# Substitutions in a minibinder against 3-hydroxyacyl-ACP dehydratase

An exposed strand edge beside a largely nonpolar surface poses a double problem: a partner must satisfy backbone hydrogen bonds while fitting side chains against the neighbouring surface. The 3-hydroxyacyl-ACP dehydratase from Flavobacteriales presented such a site to a 63-residue minibinder. All structures and binding outcomes here were computed, and none was measured.

Target sequence: MKLLNDFYIILDSKSTENGISVMVKIDKNHSIFQGHFPNHPVTPGVCTMQIIKELSEKHFGKELMLKTARNVKFMAIINPEENEEVRFDLSFEPVEEGEISIKAMVLMDENPALKFGGNFKEI

Starting binder: QIRLNVEINVDLSKEKDPEKEFLKLVEAIEKAILKKWDETGDEKEASEAAKEAVKEFKEYLKQ

Predicted starting complex, target first:
């Protein structure tokens, strides 16, 4: 399943010391929100994780597969009617050949919504 | 905006499909959060429901 240019679009992308900082816009009218939930659209957590994967894959030009997940913290629900622009701050560290450690902070304005750390394998 | 405090640390390295199991966990956590929020409107209870979902998922992985 690919969400880029369907569920969300990239508004801006910047290089950082150890990664990238990407501002995305979530399509608050996307059909995913029809059942999730009436009058209170909630970005599914699995969609947020898929965005992290897709932004990382775009950055490296390679397909990635999650191998381990560590330090995952849920701090807020993302309602695209309240915050349609969401920032993904990703940092990358090589672990070994073909494996990358990815840390992500997902923010609404300056408020953290999700923190993720995990290792991905190139495929 | 619902404020939550749910931290997850699970070992998925031995699973046949770690990514699939992780996404199941994320979905289970979010479902628990939203159900409890709908029932109570209480952020602390929603976070506790998510923590129970993590505990149940860890038991599922042992089977």
């Amino acid at each position: 399943m690919k969400l880029l240019n369907d569920f969300y679009i990239i508004l801006d992308s910047k290089s950082t010391e150890n990664g990238i900082s990407v501002m995305v816009k979530i399509d608050k009218n996307h059909s995913i929100f029809q059942g999730h939930f009436p009058n209170h659209p909630v970005t599914p957590g699995v969609c947020t994780m898929q965005i992290i994967k897709e932004l990382s894959e775009k950055h490296f030009g390679k397909e990635l597969m999650l191998k381990t997940a560590r330090n995952v913290k849920f701090m807020a629900i993302i309602n695209p009617e309240e915050n349609e622009e969401v920032r993904f701050d990703l940092s990358f560290e090589p672990v070994e050949e073909g494996e990358i450690s990815i840390k992500a902070m997902v923010l609404m304005d300056e408020n953290p919504a999700l923190k993720f750390g995990g290792n991905f394998k190139e495929i | 905006q619902i404020r939550l405090n749910v931290e997850i640390n699970v070992d998925l390295s031995k699973e046949k499909d770690p990514e699939k199991e992780f996404l199941k966990l994320v979905e289970a956590i979010e479902k628990a959060i939203l159900k409890k929020w709908d029932e109570t409107g209480d952020e602390k209870e929603a976070s506790e429901a998510a923590k129970e979902a993590v505990k149940e998922f860890k038991e599922y992985l042992k089977q």

In the starting model, the binder's N-terminal loop and first strand ran alongside target residues V72 to I77, while its first helix lay across the adjoining surface. Each step modified the incumbent, the best design so far, and was compared with it.

## Step 1: N5D and L23M

With N5D and L23M, predicted binding improved. In the binder's N-terminal loop, N5 had only grazed target K73 and F74, whereas D5 formed a salt bridge with K73. In the helix, M23 met target V46 and M49 just as leucine had. The new charge pair offered a plausible explanation, although this step could not separate the substitutions. Both were carried forward in the new incumbent.

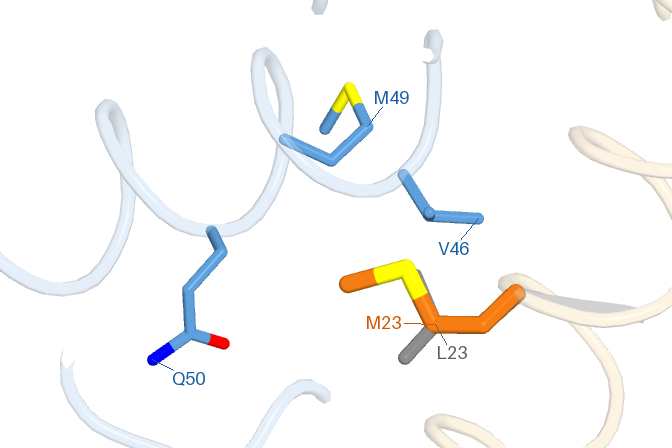
L23M beside target V46, M49 and Q50, with the old side chain gray, the new one orange and target residues blue. Here and below, any dashes link polar atoms that lie close in one sampled model; only those that persist from model to model count as bonds in the text.

## Step 2: Q1G and M23L

Introduced together, Q1G and M23L were neutral for predicted binding. The binder's terminal glutamine had hydrogen-bonded to target E82 and touched M108; glycine lost M108 but reached E82 through its backbone. L23 retained target V46 and M49. The incumbent stayed.

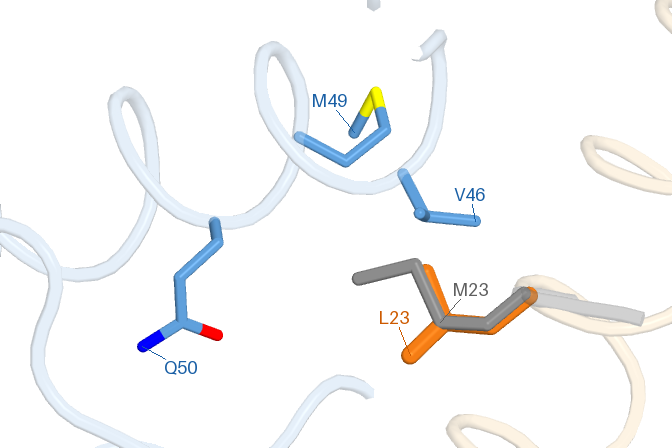
M23L near target V46, M49 and Q50.

## Step 3: F22L and M23L

For F22L with M23L, the computed verdict was weaker binding. From the binder's helix, the F22 ring had spanned target M49, L66, A69, V72 and F116. Leucine reached only L66 and A69, and binder E19 lost its hydrogen bond to the target L66 backbone. Since position 23 kept its contacts, an underfilled hydrophobic patch seemed the likelier cause. The pair was dropped.

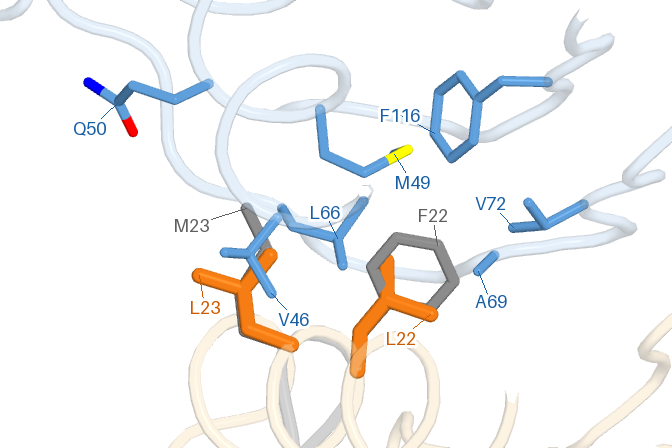
F22L and M23L among target V46, M49, L66, A69, V72 and F116.

## Step 4: I8Q and L34F

With I8Q and L34F, modelled binding weakened. In the binder's strand, polar Q8 preserved the backbone pairing with target V72 but lost isoleucine's contact with F74. In the helix, F34 met the same target residues as leucine: F37, V42 and I77. The salt bridge from binder D5 also disappeared. Neither substitution could be blamed alone, and neither was kept.

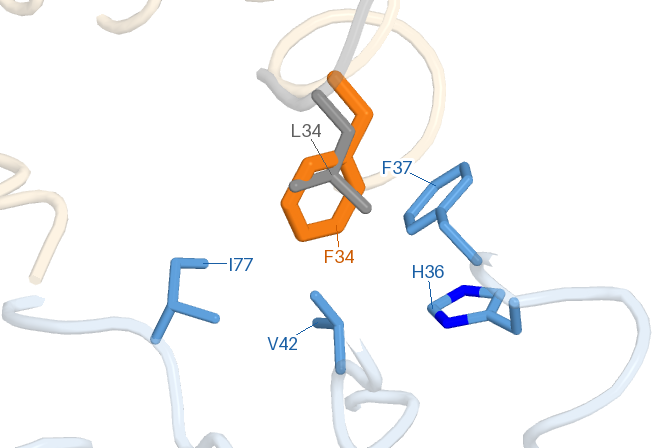
L34F beside target H36, F37, V42 and I77.

## Step 5: Q1S

Introduced into the binder, Q1S made little predicted difference. Serine exchanged glutamine's contacts with target E82 and M108 for a hydrogen bond to the I77 backbone. As with glycine, the terminus found another polar interaction, suggesting an adaptable position. The incumbent was retained.

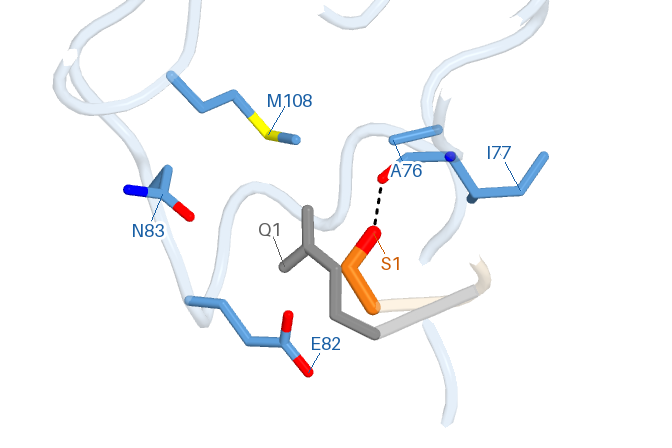
Q1S near target A76, I77, E82 and M108.

## Step 6: I2M and E30T

The verdict on I2M with E30T was a decline in predicted binding. Binder M2 rested against target I77, as isoleucine had. In the helix, E30 had lain against target P44 and hydrogen-bonded to the G45 backbone, but threonine scarcely reached G45. Losing that polar anchor probably mattered, though it was not tested alone. Both were discarded.

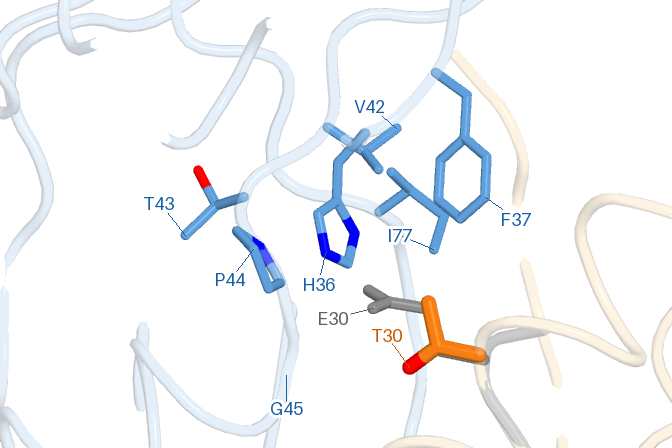
E30T beside target V42, T43, P44 and G45.

## Step 7: M23L

With M23L alone, predicted binding held steady. Either hydrophobic side chain covered target V46 and M49, and the incumbent kept methionine. This isolated reversal pointed to N5D as the source of the gain in step 1, and to F22L as the source of the loss in step 3.

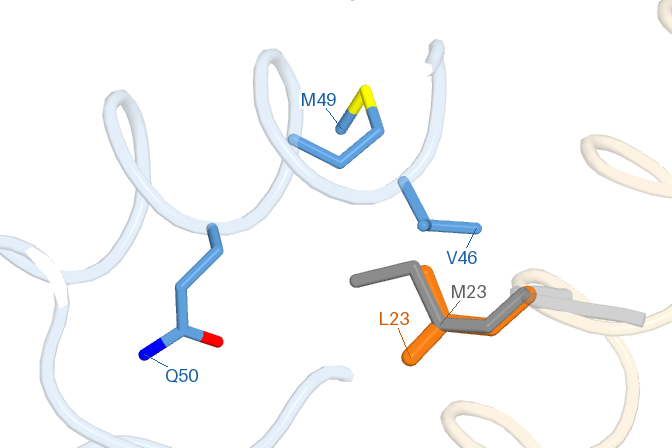
M23L on its own, facing target V46, M49 and Q50.

## Step 8: V26P

Placed in the binder's helix, V26P was a setback for predicted binding. Valine had fitted against target G45, V46 and F74; proline lost V46. Binder I2 and L4 also left target I77, although N9 and V10 gained hydrogen bonds to the target backbone. Proline lacks the amide hydrogen a helix needs, so distortion may have compounded the poorer fit. Valine stayed.

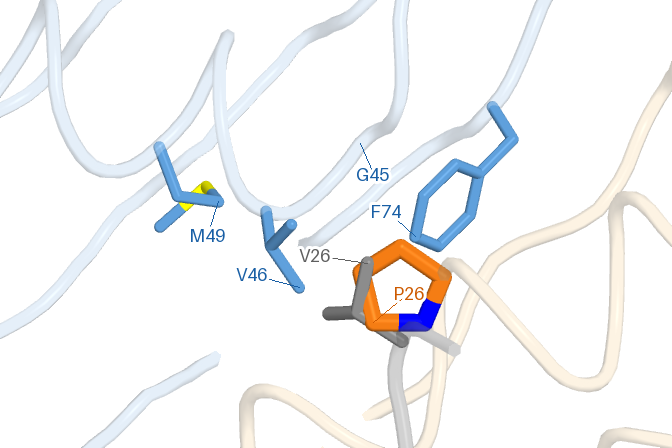
V26P among target G45, V46, M49 and F74.

## Step 9: L4I and F22I

For L4I with F22I, the computed binding verdict was unfavorable. Binder I4 kept target F74 and the backbone bond to M75, but lost leucine's packing against M75, A76 and I77. I22 reached only target L66 and A69, and binder E19 again lost its bond to L66. Both isoleucines covered less nonpolar surface, so either could have contributed. They were not adopted.

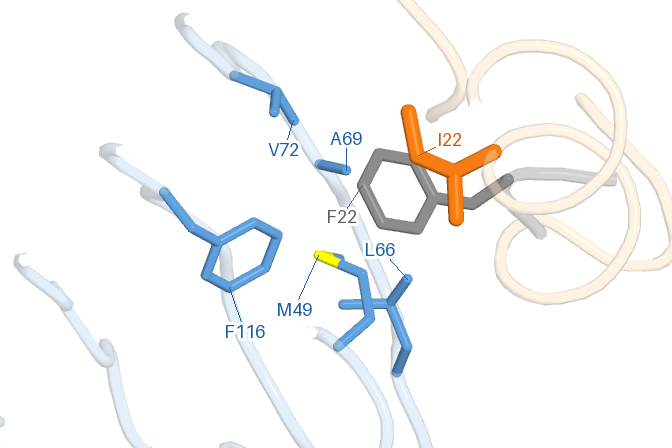
F22I facing target M49, L66, A69, V72 and F116.

## Step 10: E19V

With E19V, binding was predicted to weaken. Early in the binder's helix, glutamate had formed a salt bridge with target K53, hydrogen-bonded to the L66 backbone and touched M65. Short, nonpolar valine retained only packing against L66, which binder F22 no longer reached. New contacts from binder K31 and D38 to target F37 and H40 apparently did not compensate. E19 remained.

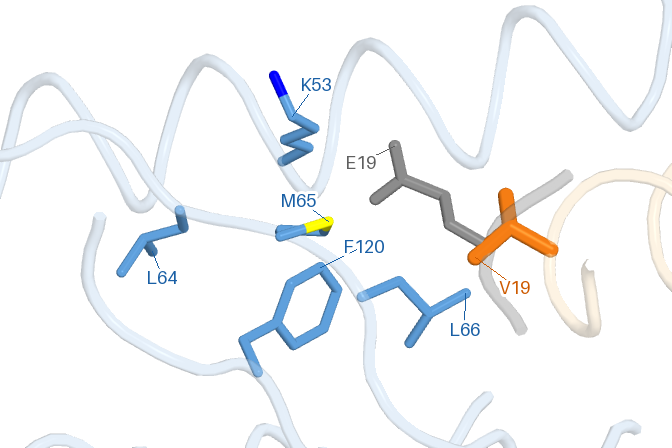
E19V near target K53, L64, M65 and L66.

## Step 11: D5T

Introduced alone, D5T set predicted binding back. Uncharged threonine gave up the salt bridge to target K73 and merely brushed F74. Binder V10 and S13 gained backbone bonds to target A69 and K67, while L4 lost A76 and E19 lost its bond to L66. The result supported a role for negative charge at position 5, and aspartate was kept.

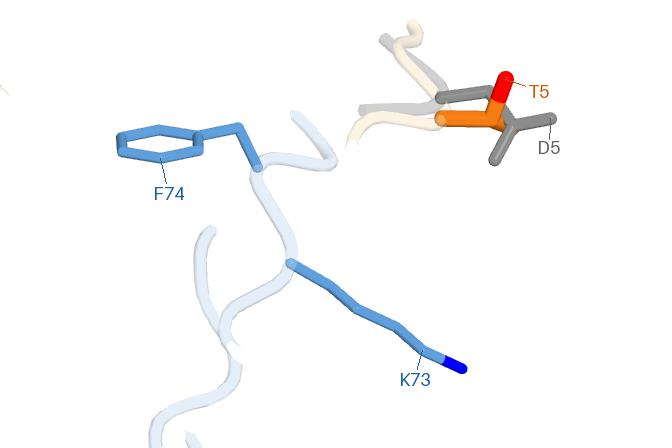
D5T beside target K73 and F74.

## Step 12: V6I and I8V

The verdict on V6I with I8V was essentially unchanged predicted binding. Both strand positions kept their backbone bonds, to target F74 and V72 respectively. Binder V8 lost side-chain contact with those residues, while I6 gained contact with F74. Moving a methyl group along the strand may thus have balanced loss with gain. The incumbent stood.

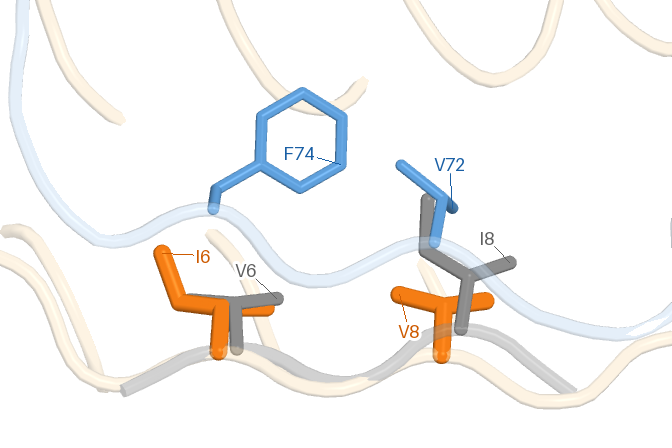
V6I and I8V alongside target V72 and F74.

## Step 13: F22V

With F22V, modelled binding fell. Of the target patch covered by phenylalanine, valine touched only L66, and binder E19 once more lost its backbone partner. Leucine, isoleucine and valine were all hydrophobic, so their shared shortcoming appeared to be the lack of the ring's reach and breadth. F22 was retained.

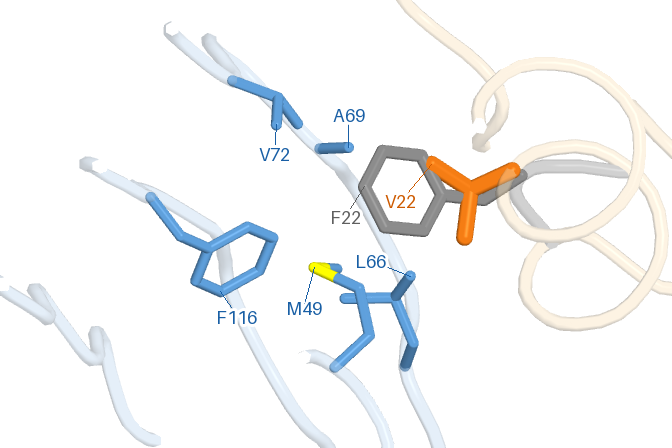
F22V opposite target M49, L66, A69, V72 and F116.

## Step 14: R3E and I29L

Introduced together, R3E and I29L hurt predicted binding. Binder position 3, in the loop, only skimmed target M75 with either charge, and position 29, in the helix, met F74 with either isomer. These contacts did not explain the result. Elsewhere, binder L4 lost target A76 and E19 lost its bond to L66, while V10 gained one to A69. The pair was set aside.

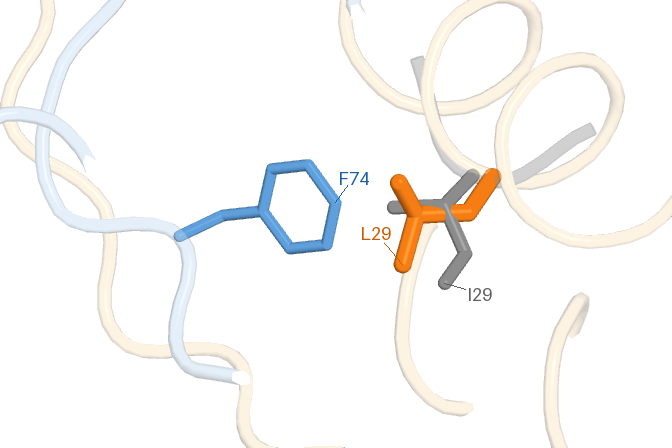
I29L against target F74.

## Step 15: V26A

For V26A, the computed verdict was much weaker binding. Alanine touched only target G45, abandoning V46 and F74. Binder M23 also lost target M49, and E19 its bond to L66. Alanine suits helices well, so the likely cause was a gap in the middle of the interface; proline, too, had covered less than valine. V26 stayed.

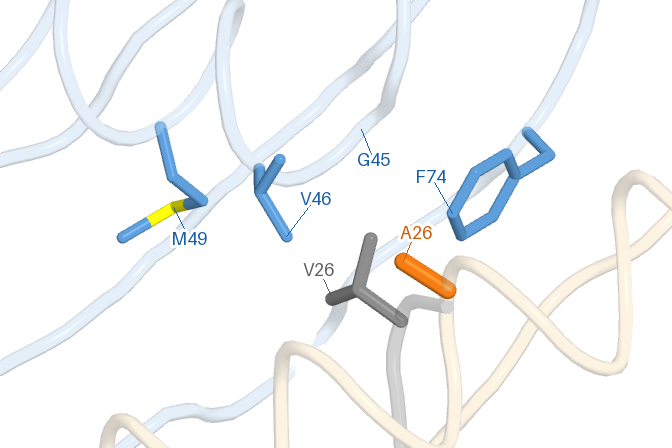
V26A among target G45, V46, M49 and F74.

## Step 16: I8T and L34R

With I8T and L34R, predicted binding dropped sharply. Binder T8 added a hydrogen bond to the target V72 backbone but lost isoleucine's packing against V72 and F74. R34 kept target F37 while losing V42 and I77, and the salt bridge from binder D5 disappeared. Both substitutions put polar groups at nonpolar surfaces, but their separate costs were unknown. Neither was carried forward.

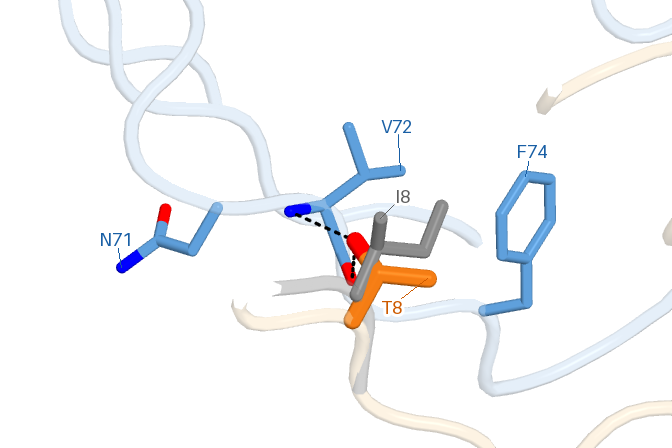
I8T beside target N71, V72 and F74.

## Step 17: D5N and P18K

Introduced as a pair, D5N and P18K lowered predicted binding. Binder N5 could not sustain the salt bridge to target K73. In the helix, K18 touched target K67 as proline had, but brought like charges together. Binder L4 lost target A76, and E19 its bond to L66. The missing salt bridge fitted earlier results, though lysine might have added to the cost. The incumbent remained.

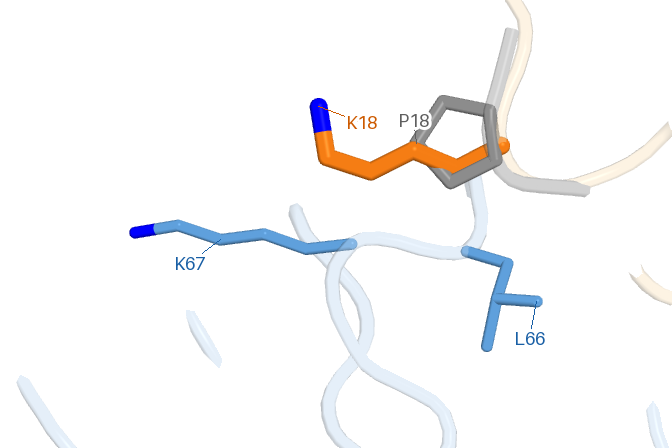
P18K near target L66 and K67.

## Step 18: E30D

The verdict on E30D was a large improvement in predicted binding. Glutamate had hydrogen-bonded to the target backbone at G45; aspartate bonded to both G45 and V46 and nestled against P44 and G45. These residues lie where a target helix begins, and the shorter side chain probably placed its carboxylate better to cap the free amide groups. Binder Q1, I2 and V26 also gained contacts with target A76, H40 and M49, respectively. This design became the incumbent.

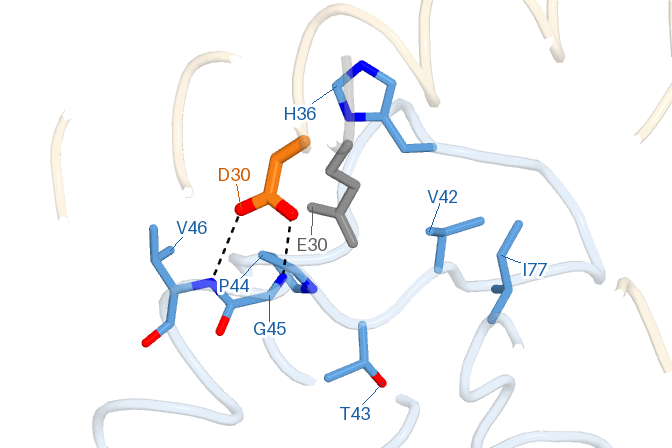
E30D beside target P44, G45 and V46.

## What the target asks of a binder

The best design carried N5D, L23M and E30D. Its modelled interface was confident, and its predicted binding was far better than that of the starting binder.

Final binder: QIRLDVEINVDLSKEKDPEKEFMKLVEAIDKAILKKWDETGDEKEASEAAKEAVKEFKEYLKQ

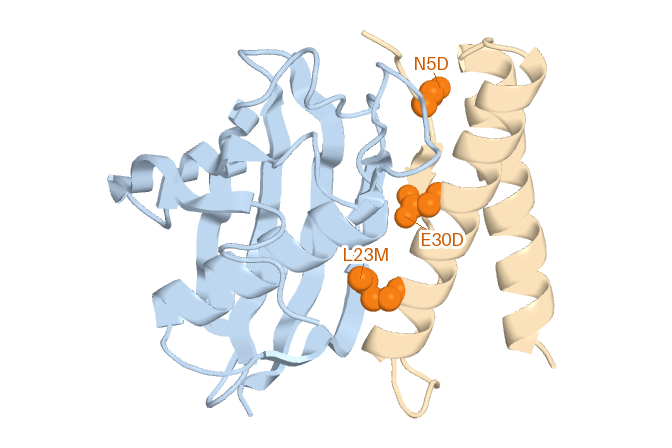
The final complex, with the target pale blue, the binder pale orange and the side chains changed from the start as orange spheres.

The predictions favored well-placed carboxylates on the binder: D30 at the backbone of target G45 and V46, D5 beside K73, and E19 reaching K53 and the L66 backbone. Length mattered as well as charge at position 30, where aspartate far outperformed glutamate.

Between these anchors, the models favored a broad aromatic ring at binder position 22 and valine at 26. Backbone pairing with target V72 to I77 persisted in the final design, supported by hydrophobic binder residues L4 and I8, with L34 nearby on the target's F37 loop. Binder position 1 tolerated glycine or serine, and position 23 accepted leucine or methionine.

The predictions argued against removing the acidic anchors, shrinking F22 or V26, and putting proline at 26. Polar residues at binder positions 8 and 34 also looked unfavorable, although that evidence came only from paired substitutions.